# Fitting a minibinder to a mixed aromatic and polar surface

A surface that mixes aromatic rings, acidic side chains and exposed backbone poses a chemical problem: a binder must cover the oily parts without leaving polar groups cut off from both water and a partner. The target here, a coil containing protein from Methanobacteriaceae, presents such a surface. All structures and outcomes below are predicted from models of the two proteins together, and none is measured.

Target sequence: MQKVLVSARCKPQSRVIIKNSNYSYGDAIDYFASKISSETTRLLVEIELLKDEIGELEDVLKKTQRKIEEKREYLKFLESRYSADFEVDEKILESIRSIRSIAEVFDCDPMEINEFTGNDTIGFHAMKCGITKLELEELLRMNI

Starting binder sequence: SDEFEEDDENLSEEEKKEKARKLYIKIAEVLEEGDKAGKSTEEILKEAKKYVKKLPSYKPSKEERKEAAKEYKEEAEAQ

Here is the predicted structure of the unmutated complex.
């Protein structure tokens, strides 16, 4: 009863199952070989393996469909947030008009107004509006 | 008394330059005091425009106007 060495890759789960059993890896190979040794039993094995493969593919499809749906909902949330961020509160619009009017008094670019008033005029209005100075500066650049 | 009452035609070029500088400092003061007092933009601009009307024919550069704002800030902090 001579045995030969065989080297192969298998699924980690298969390795764990066989390793925790009373069977050797060689026993598993010998058993499968016996099952495919006749044409009738080979066909039955092929049918079963194909059914398993189809089931695995169906599971992947289902998981992929779930991922797509999750990403579509997240995109919808981002799109609605973007639209809301673009709509400008009347209080902010009033501050923008004020800064532009003051810049006209100093004959300067509204974006440079702090250098002409000697104070953080943009920061003061941003605080009044409940937004950051950077947010108000971005809105000032827009021609709204 | 208002130190900005002098007629433009009676001023030398250096006097016009100095008057313009002082007026931009006054305008900056009006804006800050109005903001601190909670005045509306309309009220603040109405007061600031009184001093804009007193500007001499000398038109200061952008840098000169920025320097006046810097001087105002330094004077306000010294008080």
């Amino acid at each position: 009863m001579q045995k030969v060495l065989v080297s192969a890759r298998c699924k980690p789960q298969s390795r764990v199952i066989i390793k925790n059993s009373n069977y050797s890896y060689g026993d598993a190979i010998d058993y499968f070989a016996s099952k495919i040794s006749s044409e009738t039993t080979r066909l039955l094995v092929e049918i079963e393996l194909l059914k398993d493969e189809i089931g695995e593919l169906e599971d992947v499809l289902k998981k992929t469909q779930r991922k797509i749906e999750e990403k579509r909902e997240y995109l919808k949330f981002l799109e609605s947030r973007y639209s809301a961020d673009f709509e400008v509160d009347e209080k902010i619009l009033e501050s923008i008009r004020s800064i532009r009017s003051i810049a006209e008094v100093f004959d300067c670019d509204p974006m440079e107004i702090n250098e002409f008033t000697g104070n953080d005029t943009i920061g003061f209005h941003a605080m009044k509006c409940g937004i950051t100075k950077l947010e108000l500066e971005e809105l000032l650049r827009m021609n709204i | 008394s208002d130190e900005f009452e002098e007629d433009d035609e009676n001023l030398s070029e250096e006097e016009k330059k100095e008057k313009a500088r002082k007026l931009y400092i006054k305008i900056a003061e009006v804006l800050e005091e109005g903001d601190k007092a909670g005045k509306s933009t309309e009220e603040i601009l109405k007061e600031a425009k009184k001093y804009v009307k007193k500007l001499p024919s000398y038109k200061p550069s952008k840098e000169e106007r920025k320097e006046a704002a810097k001087e105002y800030k330094e004077e306000a902090e010294a008080q």

The site includes the target's Phe106, Phe116 and Phe124 in helices, and Gly118 and Asn119 in a loop. Every residue named with a number above 79 is the target's, and the rest are the binder's. Each variant is compared with the working design, the best so far, and its substitutions are kept only where stated.

## Lys73 to Met

Q: What happens when Lys73, in binder helix 3, becomes Met?

A: The modelled interaction gets weaker. Lys73 rests against the target's Gly118, whereas the variant cannot be placed reliably. Met is similarly long but uncharged, so this spot may prefer a polar tip.

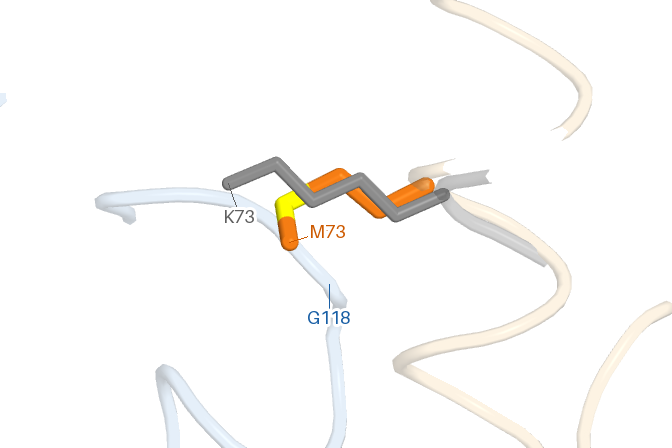
Lys73 to Met beside target Gly118, with the old side chain gray, the new one orange and the target blue. Throughout, dashed lines are the polar contacts of just the one model drawn; the discussion ignores those that don't recur across predictions.

## Leu31 to Val and Glu32 to Gln

Q: How does helix 1 respond to this pair of substitutions?

A: Predicted binding is about the same. Val31 keeps Leu's contact with target Ile102 but loses Phe106. Gln32 still touches target Asn119, while its hydrogen bond moves from that residue to the Thr117 backbone. The effects may be small, or may cancel.

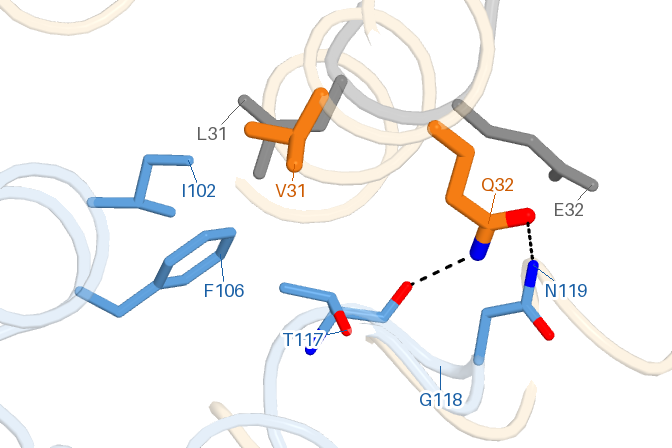
Leu31 to Val and Glu32 to Gln, near target Ile102, Phe106, Thr117 and Asn119.

## Ala69 to Asn

Q: What does Asn do in place of Ala69 in helix 3?

A: This variant is predicted to bind more weakly. The Ala methyl lies against target Phe116, and with Asn no dependable complex emerges. A larger, polar group probably suits that ring poorly.

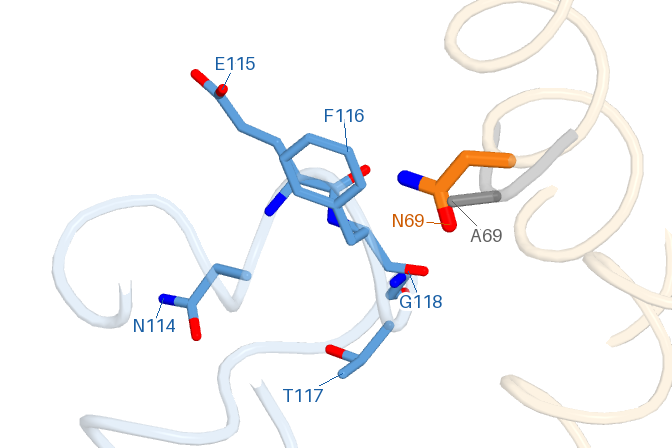
Ala69 to Asn, overlaid on the earlier pose near target Glu115, Phe116 and Thr117.

## Glu32 to Asn

Q: What if Glu32 in helix 1 becomes the shorter, neutral Asn?

A: The modelled interaction gets much stronger. Glu hydrogen-bonds to target Asn119, while Asn bonds to both Asn119 and the Thr117 backbone. An amide can donate as well as accept hydrogen bonds, and this one seems well spaced for both partners. Asn32 joins the working design.

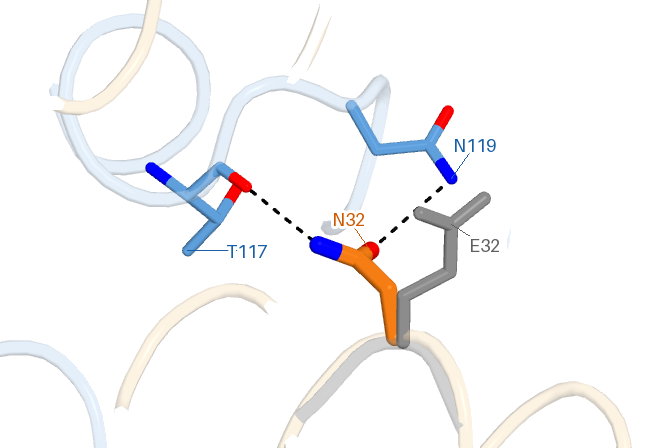
Glu32 to Asn beside target Thr117 and Asn119.

## Asn32 to Phe

Q: How does an aromatic Phe fare at the same position?

A: It is computed to be highly unfavorable. The ring cannot reproduce Asn's hydrogen bonds to target Thr117 and Asn119, which may be why the binder's placement becomes uncertain.

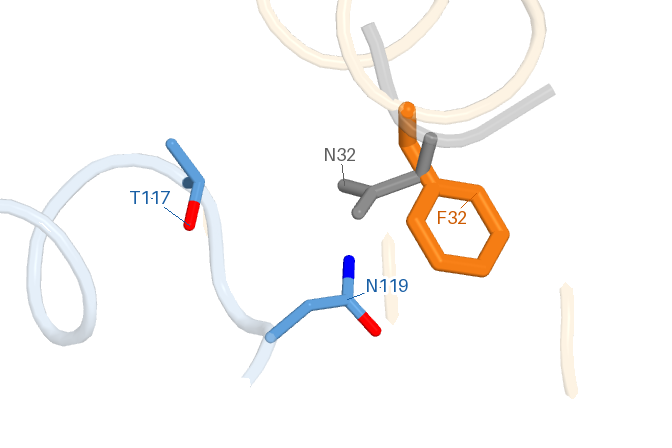
Asn32 to Phe beside target Thr117 and Asn119.

## Tyr24 to Lys and Ala28 to Leu

Q: What follows from putting Lys24 and Leu28 into helix 1?

A: Predicted binding is far weaker. Tyr24 leans on target Phe106, and Ala28 just grazes Phe106 and Thr117, but the variant has no clear docking position. Losing the ring, crowding the Ala site or both could be responsible.

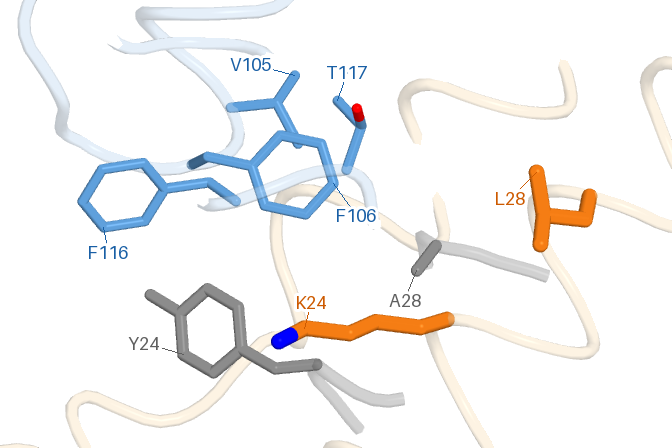
Tyr24 to Lys and Ala28 to Leu, overlaid on the earlier pose near target Val105, Phe106, Phe116 and Thr117.

## Asn32 to Gln

Q: What does lengthening Asn32 to Gln do?

A: The modelled interaction gets much weaker. Asn's bonds to target Thr117 and Asn119 give way to an uncertain arrangement. Earlier, alongside Val31, Gln bonded to Thr117 but not Asn119, so its extra methylene plausibly misplaces the amide.

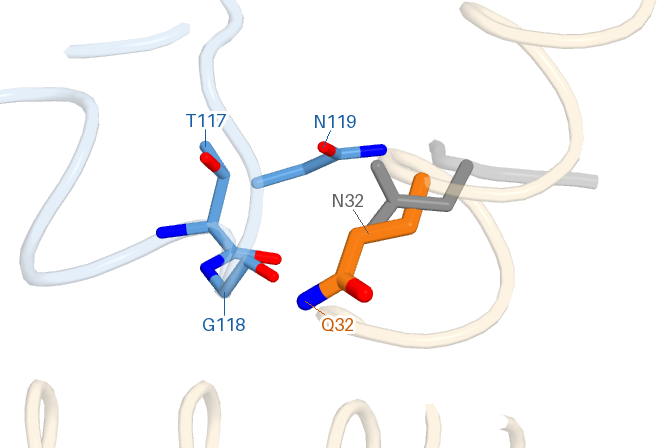
Asn32 to Gln, overlaid on the earlier pose near target Thr117, Gly118 and Asn119.

## Ala69 to Gln

Q: How does Gln compare with Ala at position 69?

A: It is predicted to bind far more weakly. Where Ala met target Phe116, the model now offers no trustworthy contacts. Both amides tried here lose ground, suggesting a need for something small, nonpolar or both.

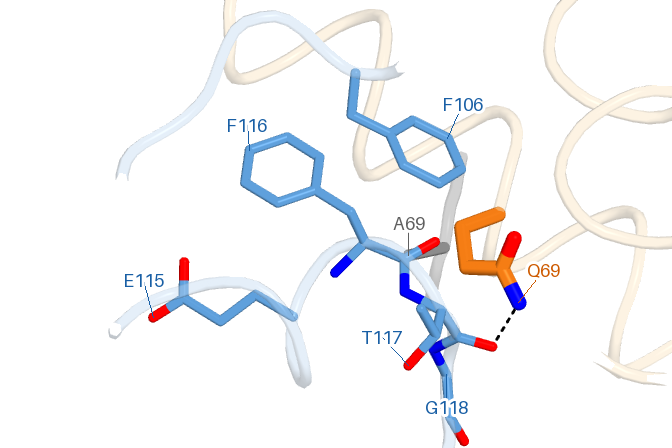
Ala69 to Gln among target Phe106, Glu115, Phe116 and Thr117.

## Lys66 to Arg and Tyr72 to Glu

Q: What do Arg66 and Glu72 do together in helix 3?

A: The pair is computed to be strongly unfavorable. Lys66 lies along target Glu115 and Phe116, forming a salt bridge with the former, while Tyr72 only brushes Thr117 and Gly118. The variant's geometry is unresolved. Arg keeps the charge, so a new acid near an acidic surface is one suspect, though neither substitution is tested alone.

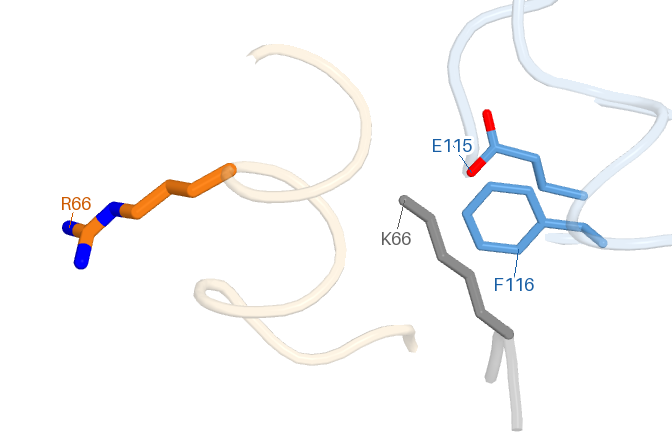
Lys66 to Arg, overlaid on the earlier pose near target Glu115 and Phe116.

## Leu45 to Phe and Lys66 to Tyr

Q: What comes of adding rings, Phe45 in helix 2 and Tyr66 in helix 3?

A: Modelled binding weakens sharply. Leu45 fits against target Ser101 and Ile102, and the variant finds no convincing fit. Phe may be too bulky there, and Tyr cannot keep Lys66's salt bridge to Glu115. Either could matter.

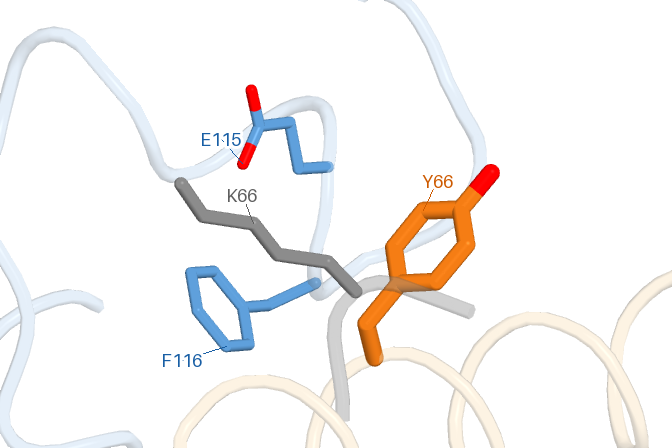
Lys66 to Tyr beside target Glu115 and Phe116.

## Leu45 to Arg

Q: What if Leu45 alone changes, this time to Arg?

A: Much weaker binding is predicted. Arg trades Leu's packing on target Ser101 and Ile102 for hydrogen bonds to Ser101 and a salt bridge with Glu104, and binder Ala28 settles against Thr117. These gains do not explain the result. Perhaps polar bonds, which compete with water, cannot repay the lost nonpolar packing.

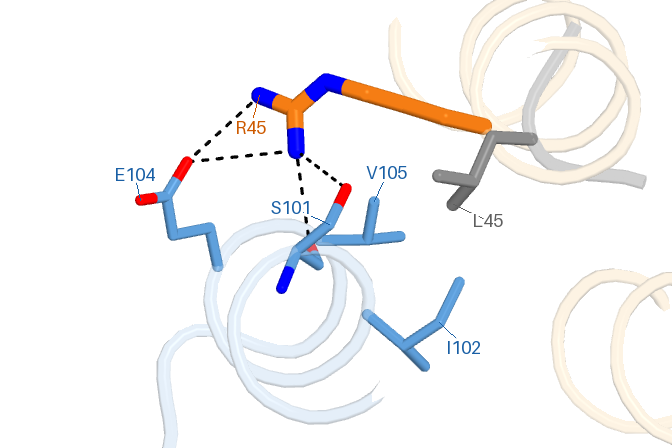
Leu45 to Arg near target Ser101, Ile102, Glu104 and Val105.

## Asn32 to Ala

Q: What is the effect of trimming Asn32 to Ala?

A: The computed effect is very unfavorable. A methyl cannot hydrogen-bond to target Thr117 or Asn119, and the complex becomes poorly defined. Asn's advantage therefore seems to go beyond removing Glu's charge.

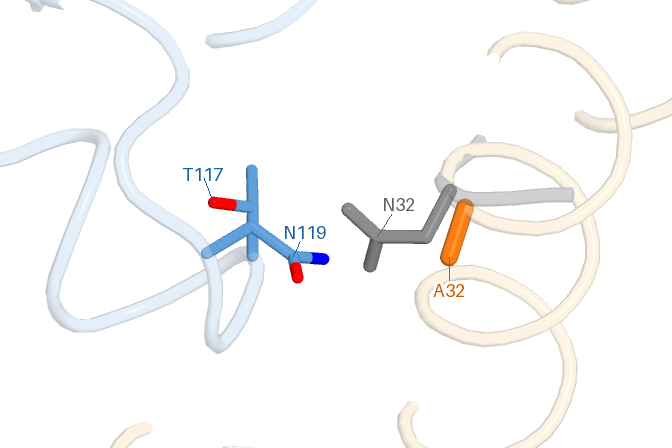
Asn32 to Ala beside target Thr117 and Asn119.

## Tyr24 to Phe and Ala28 to Glu

Q: How does helix 1 fare with Phe24 and Glu28?

A: The modelled interaction gets far weaker, with no reliable placement. Phe retains a ring that could meet target Phe106, while Glu puts bulk and charge where Ala skimmed Phe106 and Thr117. That could be costly, but a role for the Tyr hydroxyl cannot be excluded.

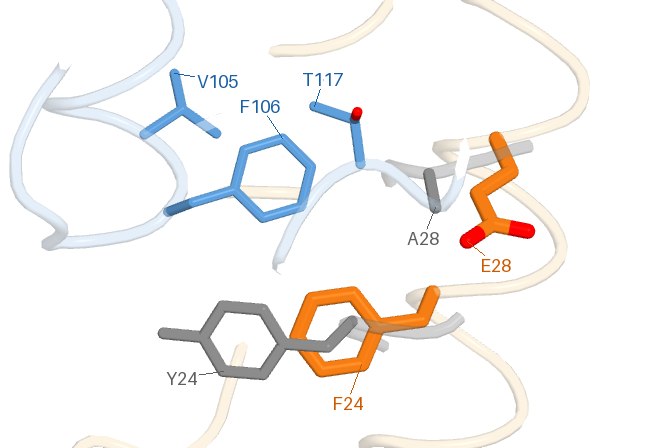
Tyr24 to Phe and Ala28 to Glu, overlaid on the earlier pose near target Val105, Phe106 and Thr117.

## Ala28 to Gln and Arg65 to Trp

Q: What happens with Gln28 in helix 1 and Trp65 in helix 3?

A: This variant is expected to bind much more weakly. Arg65 hydrogen-bonds to the target backbone at Phe106 and Asp107 and touches Asp107 and Phe116. The new contacts are uncertain, and crowding at either position is plausible.

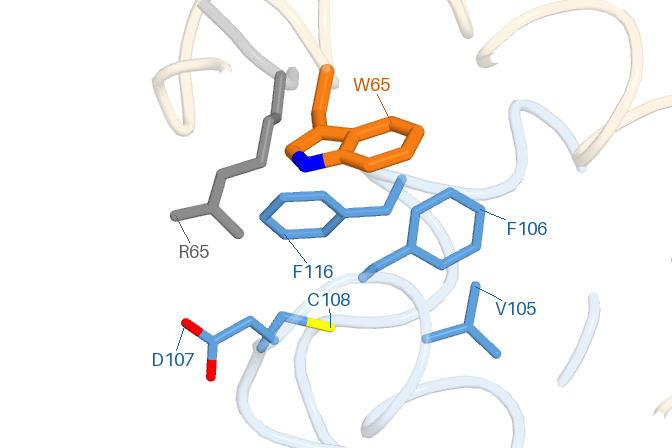
Arg65 to Trp near target Phe106, Asp107, Cys108 and Phe116.

## Arg65 to Val

Q: What does Val do in place of Arg65?

A: Predicted binding is essentially unchanged. Val gives up the backbone hydrogen bonds and nestles against target Phe106 and Phe116. Binder Lys62 swaps its Glu112 salt bridge for a bond to the Asp107 backbone, Leu31 shifts from Thr117 to Phe106, and Leu45 leaves Ser101. Gains apparently offset losses, and the working design retains Arg65.

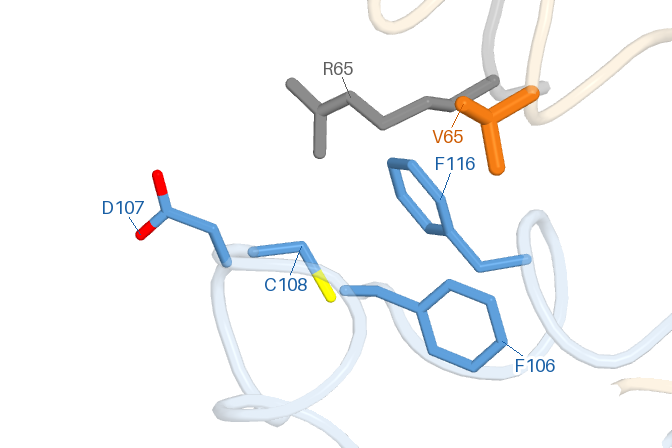
Arg65 to Val near target Phe106, Asp107, Cys108 and Phe116.

## Leu31 to Ile

Q: How does Leu31 in helix 1 compare with its isomer, Ile?

A: The Ile variant is predicted to bind more tightly. In the working design, Leu touches target Ile102 and Thr117. Ile instead meets Ile102 and Phe106, while binder Ala28 takes up contact with Thr117. Ile branches near the backbone like Val but reaches farther, which may suit this patch. Ile31 is carried forward.

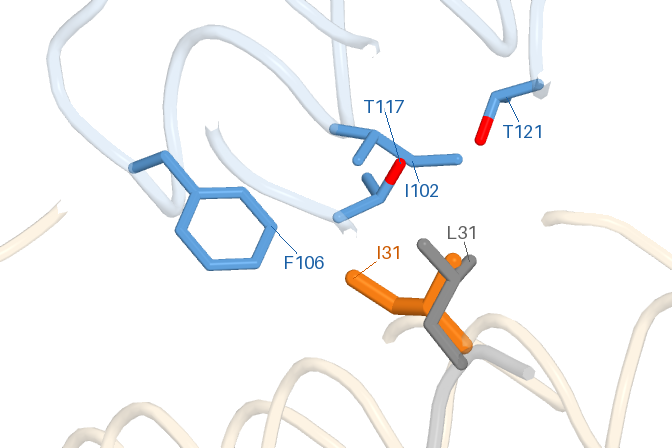
Leu31 to Ile among target Ile102, Phe106, Thr117 and Thr121.

## Asp35 to Gln and Lys49 to Arg

Q: What results from Gln35 in helix 1 with Arg49 in helix 2?

A: The modelled interaction gets stronger, and both substitutions are kept. Position 35 lies against target Phe124 before and after, and position 49 makes no lasting target contact either way, so the contacts leave the gain unexplained. A neutral amide may suit the ring better than an acid, but neither substitution can be credited alone.

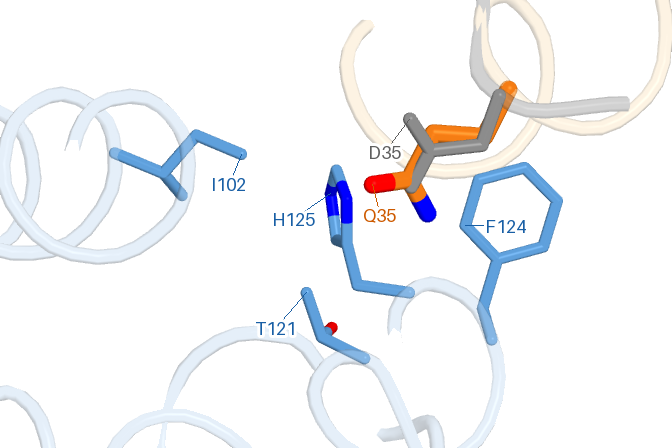
Asp35 to Gln near target Ile102, Thr121, Phe124 and His125.

## The resulting design

The best design of the series combines Leu31 to Ile, Glu32 to Asn, Asp35 to Gln and Lys49 to Arg. It is predicted to bind far more tightly than the start, with a confidently modelled interface.

Final binder sequence: SDEFEEDDENLSEEEKKEKARKLYIKIAEVINEGQKAGKSTEEILKEARKYVKKLPSYKPSKEERKEAAKEYKEEAEAQ

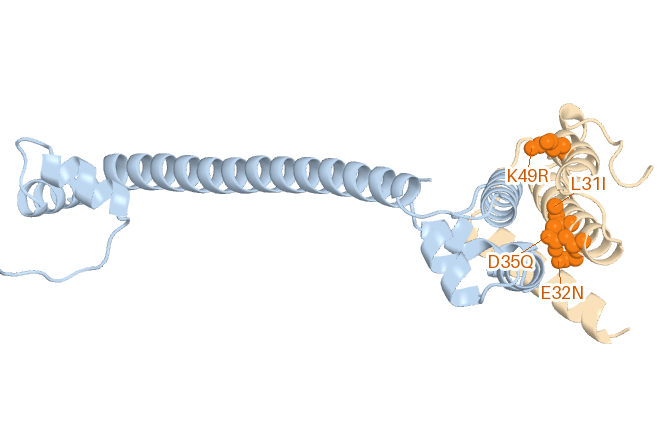
The whole final complex, with the target pale blue, the binder pale orange and side chains that differ from the start as orange spheres.

## What this target wants from a binder

The predictions most clearly favor Asn at binder position 32, a short amide that bonds to both the target's Thr117 backbone and Asn119. Glu, Gln, Ala and Phe all fall well short.

They also favor nonpolar cover for target Ile102 and Phe106, supplied by Ile31 and Leu45 alongside Tyr24 and Ile27, and a small Ala69 against Phe116. Lys73 is preferred to Met beside Gly118. Gln35, against Phe124, is favored in combination with Arg49.

Binder Thr41 hydrogen-bonds to target Ser98, and Lys62 and Lys66 pair with Glu112 and Glu115, though none is varied alone. Position 65 accepts either Arg's backbone bonds or Val's compact packing.

The predictions argue against Arg at 45 and amides at 69. Enlarging Ala28 or replacing Tyr24 or Lys66 also looks risky, although that evidence comes only from paired substitutions.